# Nanobody variants against an antirestriction protein

The target is an antirestriction protein from Gammaproteobacteria.

Target sequence: MTELVLLSPEEIQKMRYDSFNQADLKAFQSLQAADYPTYSIAMAHTLYMWENTLFHEARRLSDNYRGAGIWETKSGFFVLQSDDVFTCETGYGETFELNALEFSIVANLFALSKVSIMSLNKNRDVNRRAVFFSDYIKDVISKNRDILNTRAIYILID

Starting nanobody, numbered sequentially along the chain: DVQLVESGGGLVQPGGSLRLSCAASGFTSSNPTMGWFRQAPGKEREFIGAIGWNVGITYYAVSEKGRFTISRDNSKNTLYLQMNSLRPEDTAVYYCAAARPLRGDLDSPESYDYWGQGTLVTVSS

Computed backbone of the complex, before any changes:
């Protein structure tokens, strides 16, 4: 798996101003490495809405995804570990062939968009986190244009 | 149809350990959030922790102080609660629960659609 260039703490600080952004991102990245990971209940609520929605979006996005595989968290979002190619379709019938990383990015962005909508005016703590992680992923895309089909990604999420 | 069945409860001495199991069936197309709760006599159900379906991410109530571990065996559709350093105040009926999807607060019983029958844990000298 080609390694993503992630945002530095300084770059995170310059994003939307919320005091929890760096801590929440670090907690997310460490979820699979710690015996007893520590994070706020607001972050936990966001994570479980995100994970639930992610799985639905991944299945909707491509028939090639059958619910199998391991999703890693070290990149600051859920990344499916697979060598498969995923055929993904726009709402207008155009199709793209994505690797697992690109497929993961698209699925996460759809999932976080839905979590943002579901939480808007209902749960500010979840909404702010969903928006932060969505923006974080978009910034990661921008830093990795040399290894990502960014055109396909942006067309699929539009 | 979704069914959850807890097992592994019993009598244990203070300082001891116990591992509870929750056999889950009927989750054919959904990714539930799974939770452990407990209820001592005369008290409200208390949230212990939760685990996600595919990734297996865990969250624990602060009050558990790292004594409890939630894990899952996907091949057996079984959820586990490992309890260490048990104390008399851990005496309760322990429940597993599932939300499909999680629509409310993670630590609220009302957020979970499916419940097991419970298994009794007694911690006594």
């Amino acid at each position: 798996m080609t390694e993503l260039v992630l945002l530095s703490p300084e770059e995170i600080q310059k994003m939307r101003y919320d005091s929890f952004n760096q801590a929440d991102l670090k907690a997310f990245q460490s979820l699979q490495a710690a015996d007893y990971p520590t994070y706020s209940i607001a972050m936990a609520h966001t994570l479980y809405m995100w994970e639930n929605t992610l799985f639905h979006e991944a299945r909707r996005l491509s028939d090639n995804y059958r619910g199998a595989g391991i999703w890693e968290t070290k990149s600051g979002f859920f990344v499916l570990q697979s060598d498969d190619v995923f055929t993904c379709e726009t709402g207008y019938g155009e199709t793209f062939e994505l690797n697992a990383l690109e497929f993961s990015i698209v699925a996460n962005l759809f999932a976080l968009s839905k979590v943002s909508i579901m939480s808007l005016n209902k749960n500010r703590d979840v909404n702010r986190r969903a928006v932060f992680f969505s923006d974080y992923i978009k910034d990661v895309i921008s830093k990795n244009r040399d290894i990502l089909n960014t055109r396909a990604i942006y067309i699929l999420i539009d | 149809d979704v069914q959850l069945v807890e097992s592994g409860g019993g009598l244990v001495q203070p300082g001891g350990s116990l591992r509870l199991s929750c056999a889950a069936s009927g989750f054919t197309s959904s990714n539930p959030t799974m939770g452990w709760f407990r209820q001592a006599p005369g008290k409200e159900r208390e949230f212990i922790g939760a685990i996600g379906w595919n990734v297996g991410i865990t969250y624990y109530a602060v009050s558990e102080k790292g004594r409890f571990t939630i894990s899952r065996d996907n091949s057996k559709n079984t959820l586990y609660l490992q309890m260490n350093s048990l104390r008399p105040e851990d005496t309760a009926v322990y429940y597993c629960a599932a939300a499909r999807p999680l629509r409310g607060d993670l630590d609220s019983p009302e957020s979970y659609d499916y419940w097991g029958q419970g298994t009794l844990v007694t911690v006594s000298s």

All structures and outcomes here come from comparing predicted complexes, and none is measured.

## Glycine 52 to arginine

Binder Gly52, in CDR2, has no assignable contacts because the model cannot place the starting design reliably. With arginine, the variant ranks lower, and the start remains the reference. Its placement is also uncertain, so contacts cannot explain the difference.

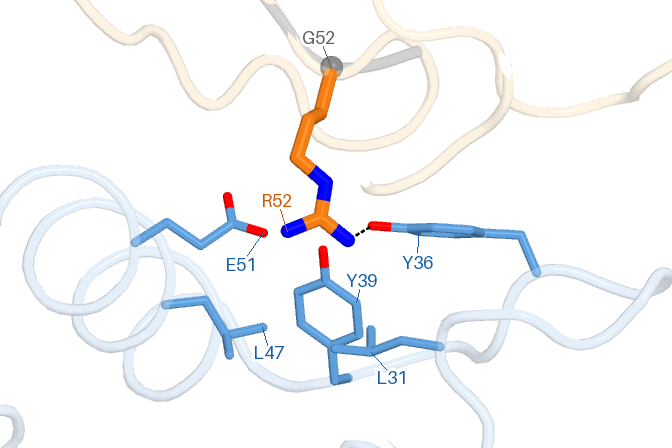
Glycine 52 (gray) to arginine (orange), with the old binder overlaid on the new pose and target residues, including Tyr39, Leu47 and Glu51, in blue. In every panel, a dashed line is a polar contact in that particular model; the text goes by what most predictions agree on, which may be fewer bonds.

## Proline 101 to serine

Binder Pro101, in CDR3, likewise has no defined partners. Serine comes out far ahead in the prediction and is carried forward. Ser101 makes no consistent target contact, so the benefit is probably indirect: removing proline's ring may free the loop to adopt a more suitable shape.

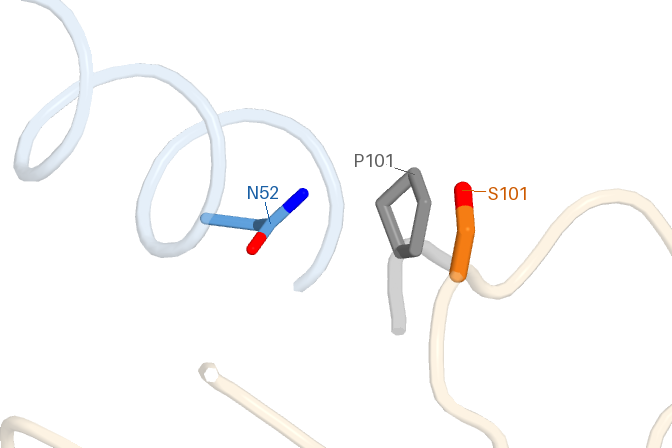
Proline 101 to serine, with target Asn52.

## Aspartate 107 to glycine

In CDR3, binder Asp107 rests against target Ile41. The glycine variant is far less likely to bind, by the model, and is set aside. It has no reliable placement, perhaps because glycine both removes the contact and loosens the loop.

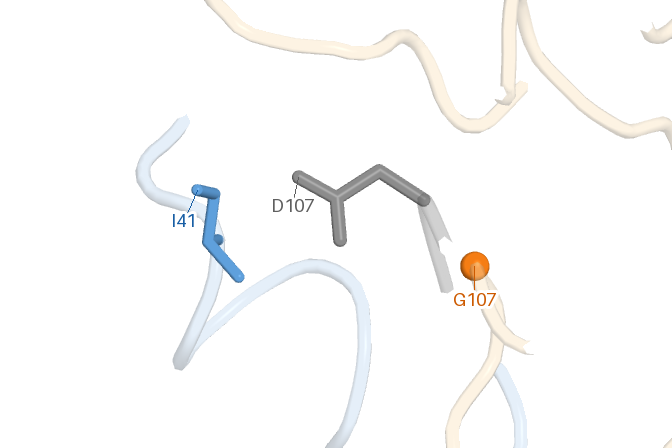
Aspartate 107 to glycine, with target Ile41.

## Arginine 103 to serine

Binder Arg103, in CDR3, only grazes target His45. Serine ranks about level, and the reference keeps arginine. Ser103 finds no steady partner, while binder Tyr59 gains packing against target Tyr48 and binder Val55 loses target Phe55. The side chain at 103 seems to contribute little.

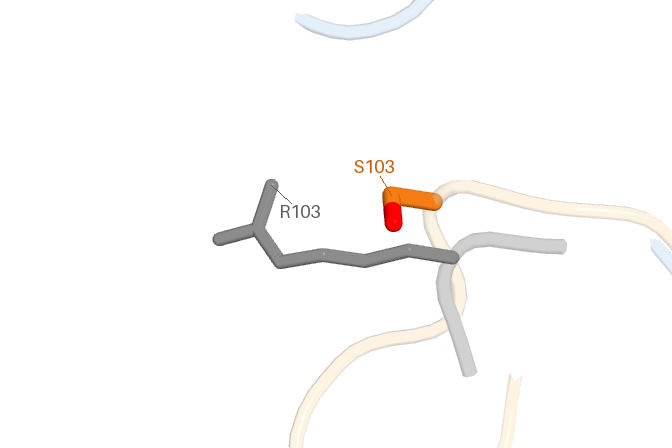
Arginine 103 to serine, with no target residue near enough to draw.

## Valine 55 to isoleucine

Binder Val55, in CDR2, lies against target Glu51, Phe55 and Phe78 and shares a backbone hydrogen bond with Glu51. Predicted affinity is higher with isoleucine, and this variant becomes the reference. Ile55 keeps the Glu51 and Phe78 interactions but leaves Phe55. Its extra carbon may fill the space better, though the contacts show no clear gain.

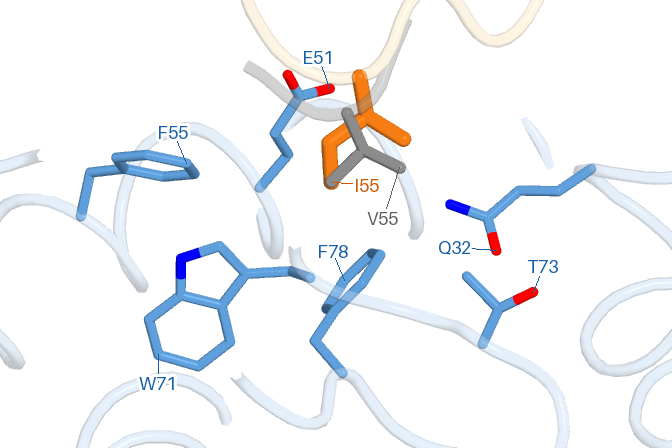
Valine 55 to isoleucine, among target Glu51, Phe55, Trp71 and Phe78.

## Glycine 52 to valine

Binder Gly52 now sits just within reach of target Tyr48 and Glu51. Valine falls far behind in the prediction, so glycine stays. The model no longer settles on a binding arrangement, suggesting that a branched side chain does not fit beside this target helix.

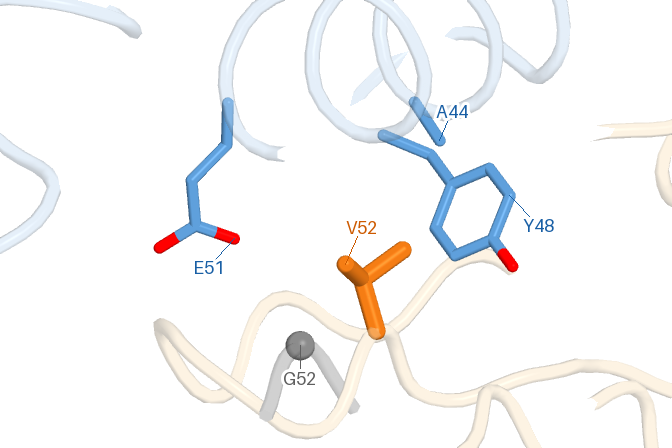
Glycine 52 to valine, with target Ala44, Tyr48 and Glu51.

## Asparagine 54 to leucine

Binder Asn54, in CDR2, touches target Phe55 and has a backbone hydrogen bond with target Glu51. Leucine is superior by the score and joins the reference.

Leu54 keeps the bond and packs against target Glu51, Trp71 and Phe78, where the aromatic rings plausibly suit a nonpolar side chain better than an amide. Nearby, binder Trp53 gains a backbone hydrogen bond with Glu51, and binder Ile57 meets target Tyr48. Binder Ile55 gives up its Glu51 interactions, and binder Phe68 loses a backbone hydrogen bond with target Tyr36.

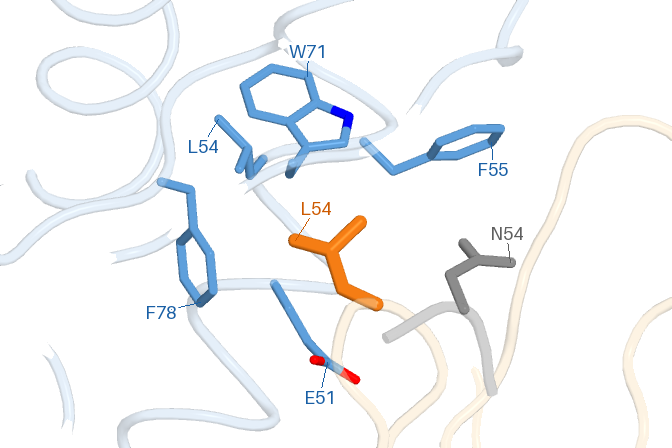
Asparagine 54 to leucine, among target Glu51, Phe55, Trp71 and Phe78.

## Arginine 100 to tryptophan

Binder Arg100, in CDR3, shares a backbone hydrogen bond with target Asn52. The tryptophan variant ranks higher and takes over as the reference. Trp100 trades that bond for packing against target His45, Tyr48 and Met49. Its broad ring probably covers this helical face better than a flexible, charged side chain does.

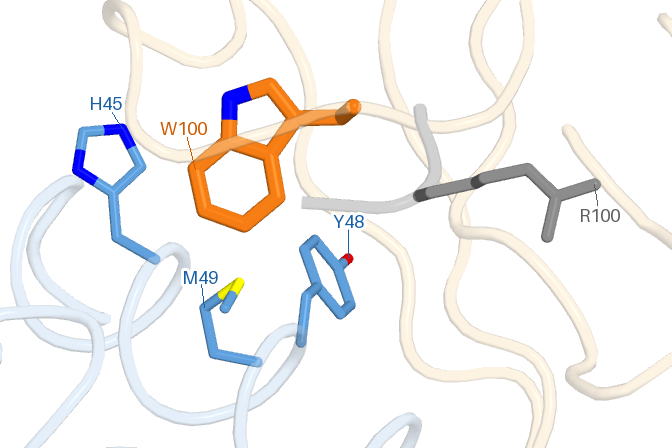
Arginine 100 to tryptophan, with the old binder overlaid on the new pose, beside target His45, Tyr48 and Met49.

## Threonine 33 to serine

In CDR1, binder Thr33 leans on target Tyr48 and hydrogen bonds to target Asn52. Predicted affinity is much lower with serine, and the mutation is dropped. The complex becomes uncertain although the hydroxyl remains, which suggests that threonine's methyl group supplies packing or orients the bond.

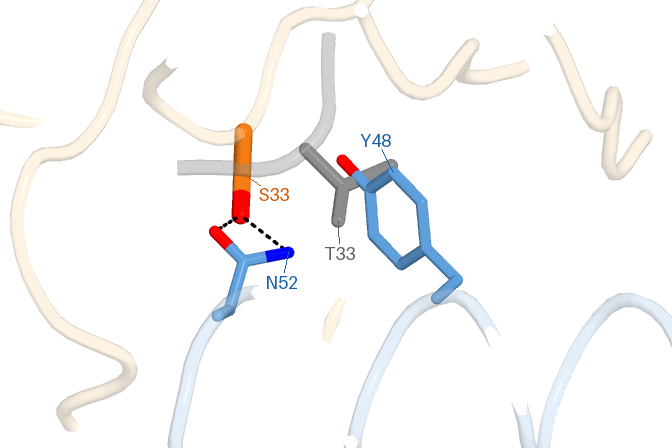
Threonine 33 to serine, with target Tyr48 and Asn52.

## Tyrosine 59 to leucine

Binder Tyr59, in CDR2, spans target Tyr39, Ser40, Ile41 and Ala44 and has a backbone hydrogen bond with target Tyr48. Leucine ranks far lower, so tyrosine stays. Leu59 loses Ser40 and the bond, and binder Leu54 parts from target Phe78. Hydrophobicity alone apparently cannot replace tyrosine's reach and flat ring.

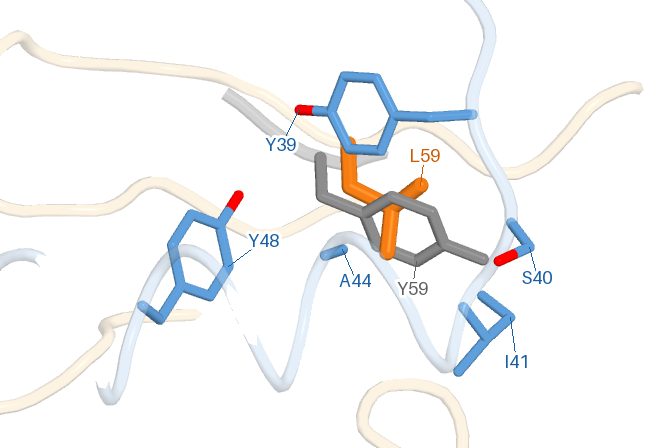
Tyrosine 59 to leucine, with target Tyr39, Ser40, Ile41, Ala44 and Tyr48.

## Glycine 52 to arginine in the current reference

Binder Gly52 still brushes target Tyr48 and Glu51. In this background, the arginine variant is far inferior by the score and is discarded. It cannot be placed with confidence, plausibly because the long side chain crowds the helix.

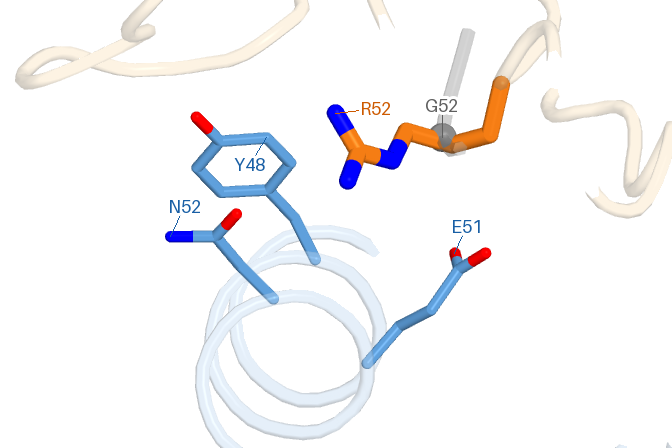
Glycine 52 to arginine, with target Tyr48, Glu51 and Asn52.

## Glycine 52 to aspartate

Aspartate replaces the same binder glycine, next to target Tyr48 and Glu51. By the model, binding is much less likely, and the reference is unchanged. Again no dependable complex emerges. Repulsion from Glu51 may contribute, but lack of room would better account for valine, arginine and aspartate together.

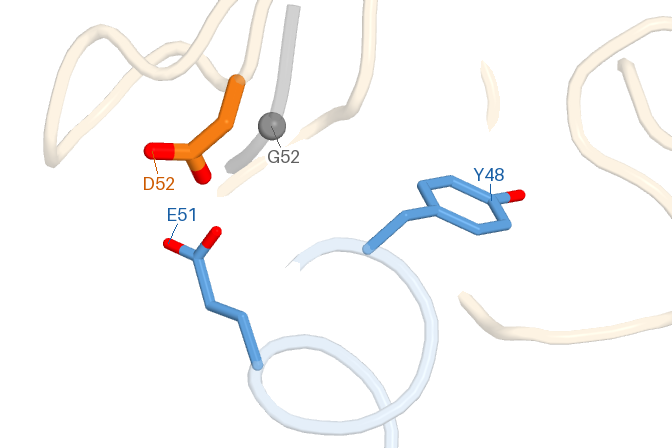
Glycine 52 to aspartate, with target Tyr48 and Glu51.

## Leucine 54 to tyrosine

Binder Leu54 nestles against target Glu51, Trp71 and Phe78, with a backbone hydrogen bond to Glu51. Tyrosine comes out behind in the prediction and is not kept. Tyr54 holds on to Glu51 but exchanges Trp71 and Phe78 for target Phe55, while binder Ile55 shifts from target Gln32 to Glu51. The ring may be too large for leucine's niche.

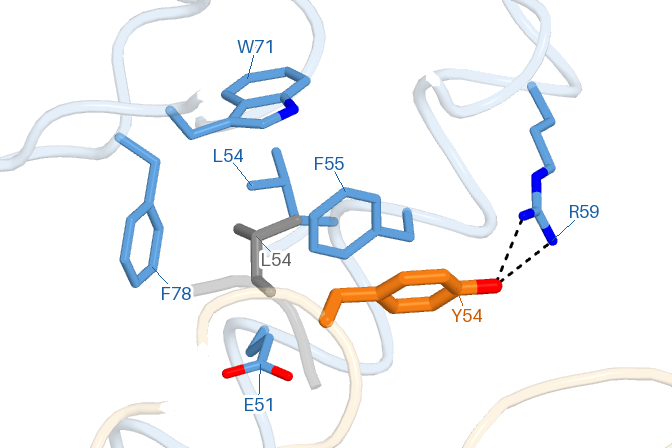
Leucine 54 to tyrosine, among target Glu51, Phe55, Trp71 and Phe78.

## Aspartate 105 to serine

Binder Asp105, in CDR3, has only marginal contact with target His45. Serine ranks lower, so aspartate remains. Ser105 skims target Ile41 and His45, and binder Leu54 loses target Phe78. The local contacts do not explain the decline.

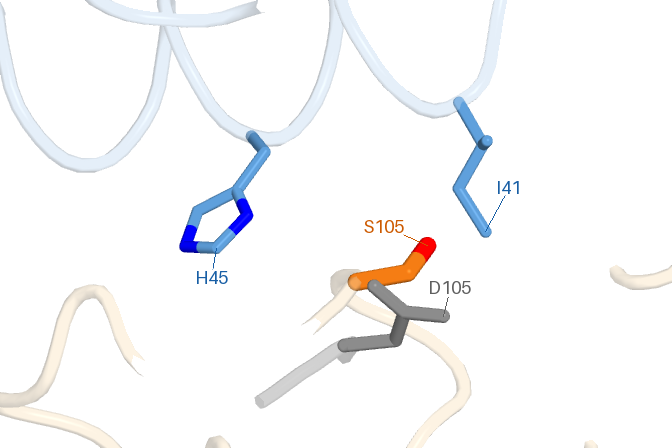
Aspartate 105 to serine, with target Ile41 and His45.

## Isoleucine 55 to methionine

Binder Ile55 now rests on target Leu31, Gln32 and Trp71. Methionine lowers predicted affinity and is not adopted. Met55 keeps Gln32 and Trp71 but swaps Leu31 for target Phe78. A flexible, unbranched chain may fit this patch less snugly.

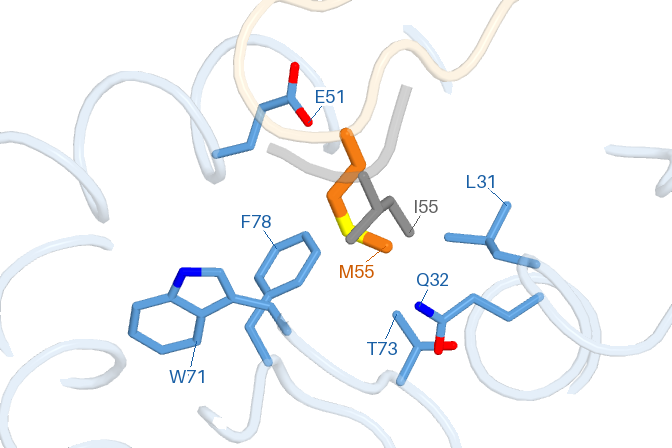
Isoleucine 55 to methionine, among target Leu31, Gln32, Trp71 and Phe78.

## Isoleucine 57 to threonine

Binder Ile57, in CDR2, contacts target Leu31 and shares a backbone hydrogen bond with target Tyr48. The threonine variant trails far behind in the prediction, leaving the reference as it is. Its placement is unreliable. Both residues are branched, so the likely cause is the loss of nonpolar bulk beside Leu31.

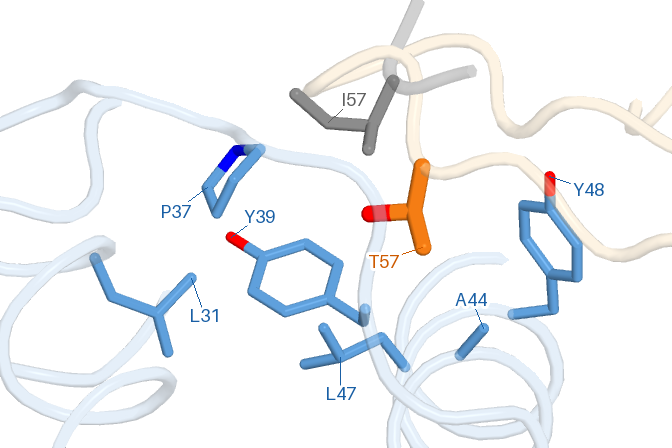
Isoleucine 57 to threonine, with target Leu31, Tyr39, Leu47 and Tyr48.

## Tryptophan 53 to arginine

Binder Trp53, in CDR2, lies against target Phe55 and has a backbone hydrogen bond with target Glu51. Arginine is inferior by the score, and tryptophan is retained. Arg53 preserves the bond but loses Phe55, suggesting that the aromatic packing adds something of its own.

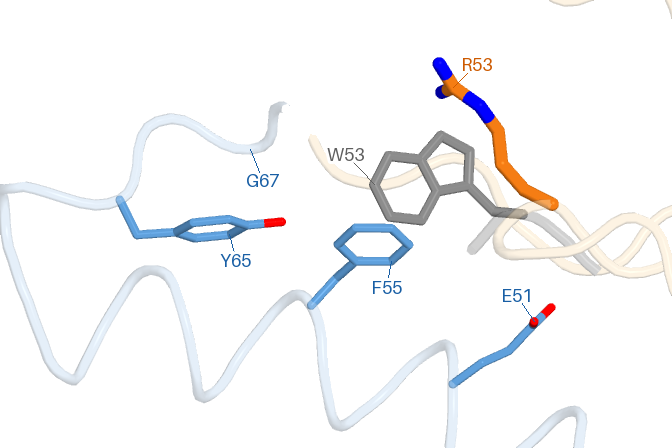
Tryptophan 53 to arginine, with target Glu51, Phe55 and Tyr65.

## Isoleucine 55 to arginine

Arginine replaces binder Ile55, whose partners are target Leu31, Gln32 and Trp71. The variant ranks far lower and is not carried forward. Arg55 touches target Trp71 and Phe78 and forms a backbone hydrogen bond with target Glu51. Binder Ser30 also reaches target His56, and binder Asn31 gains a backbone hydrogen bond with target Asn52. These additions apparently cannot offset losing Leu31 and Gln32 and bringing charge into a largely nonpolar patch.

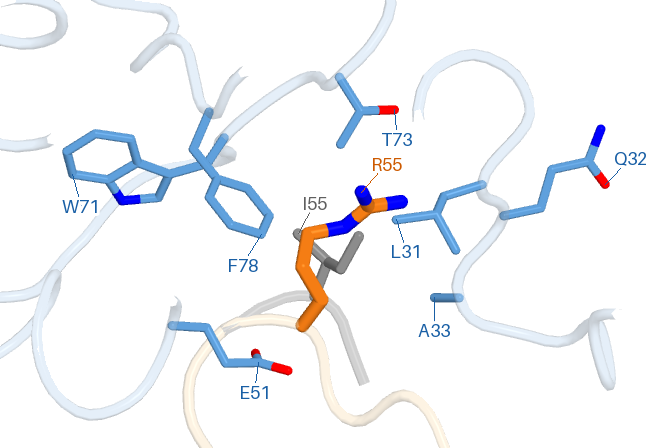
Isoleucine 55 to arginine, among target Leu31, Gln32, Glu51, Trp71 and Phe78.

## The final reference

The best design combines proline 101 to serine, valine 55 to isoleucine, asparagine 54 to leucine and arginine 100 to tryptophan. It ranks far higher than the start, and its interface is predicted with confidence.

Final sequence: DVQLVESGGGLVQPGGSLRLSCAASGFTSSNPTMGWFRQAPGKEREFIGAIGWLIGITYYAVSEKGRFTISRDNSKNTLYLQMNSLRPEDTAVYYCAAAWSLRGDLDSPESYDYWGQGTLVTVSS

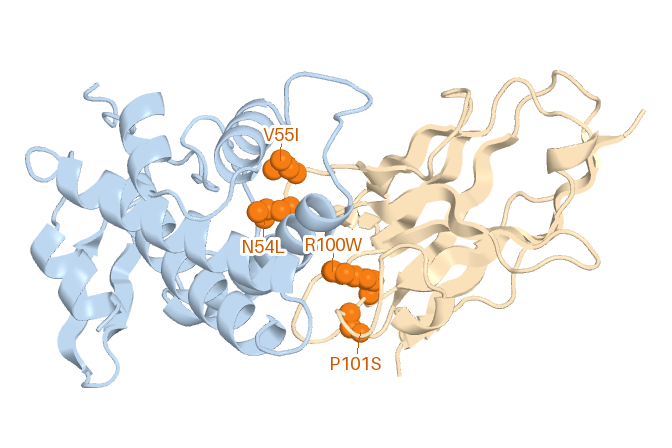
The final complex, with the target pale blue, the binder pale orange and the side chains that differ from the start as orange spheres.

## What this target wants from a binder

The predictions favor nonpolar and aromatic side chains along the target helix from Ile41 to Phe55 and on the adjoining surface. CDR2 carries much of the interface: tryptophan at 53 against target Phe55, leucine at 54 against target Trp71 and Phe78, isoleucines at 55 and 57 against target Leu31, and tyrosine at 59 across target Tyr39 to Ile41. Backbone hydrogen bonds link this loop to target Tyr39, Tyr48 and Glu51.

In the other loops, the model prefers threonine at 33 for target Tyr48 and Asn52, and tryptophan at 100 for target His45, Tyr48 and Met49. Binder Leu102 and Leu106 cover the same helix, though no variant tests them. Positions with little direct contact also count, with serine favored over proline at 101 and aspartate preferred at 105 and 107.

The predictions argue against adding a side chain at binder position 52, putting arginine at 53, 55 or 100, enlarging 54 to tyrosine, or trimming the side chains at 33, 57 and 59.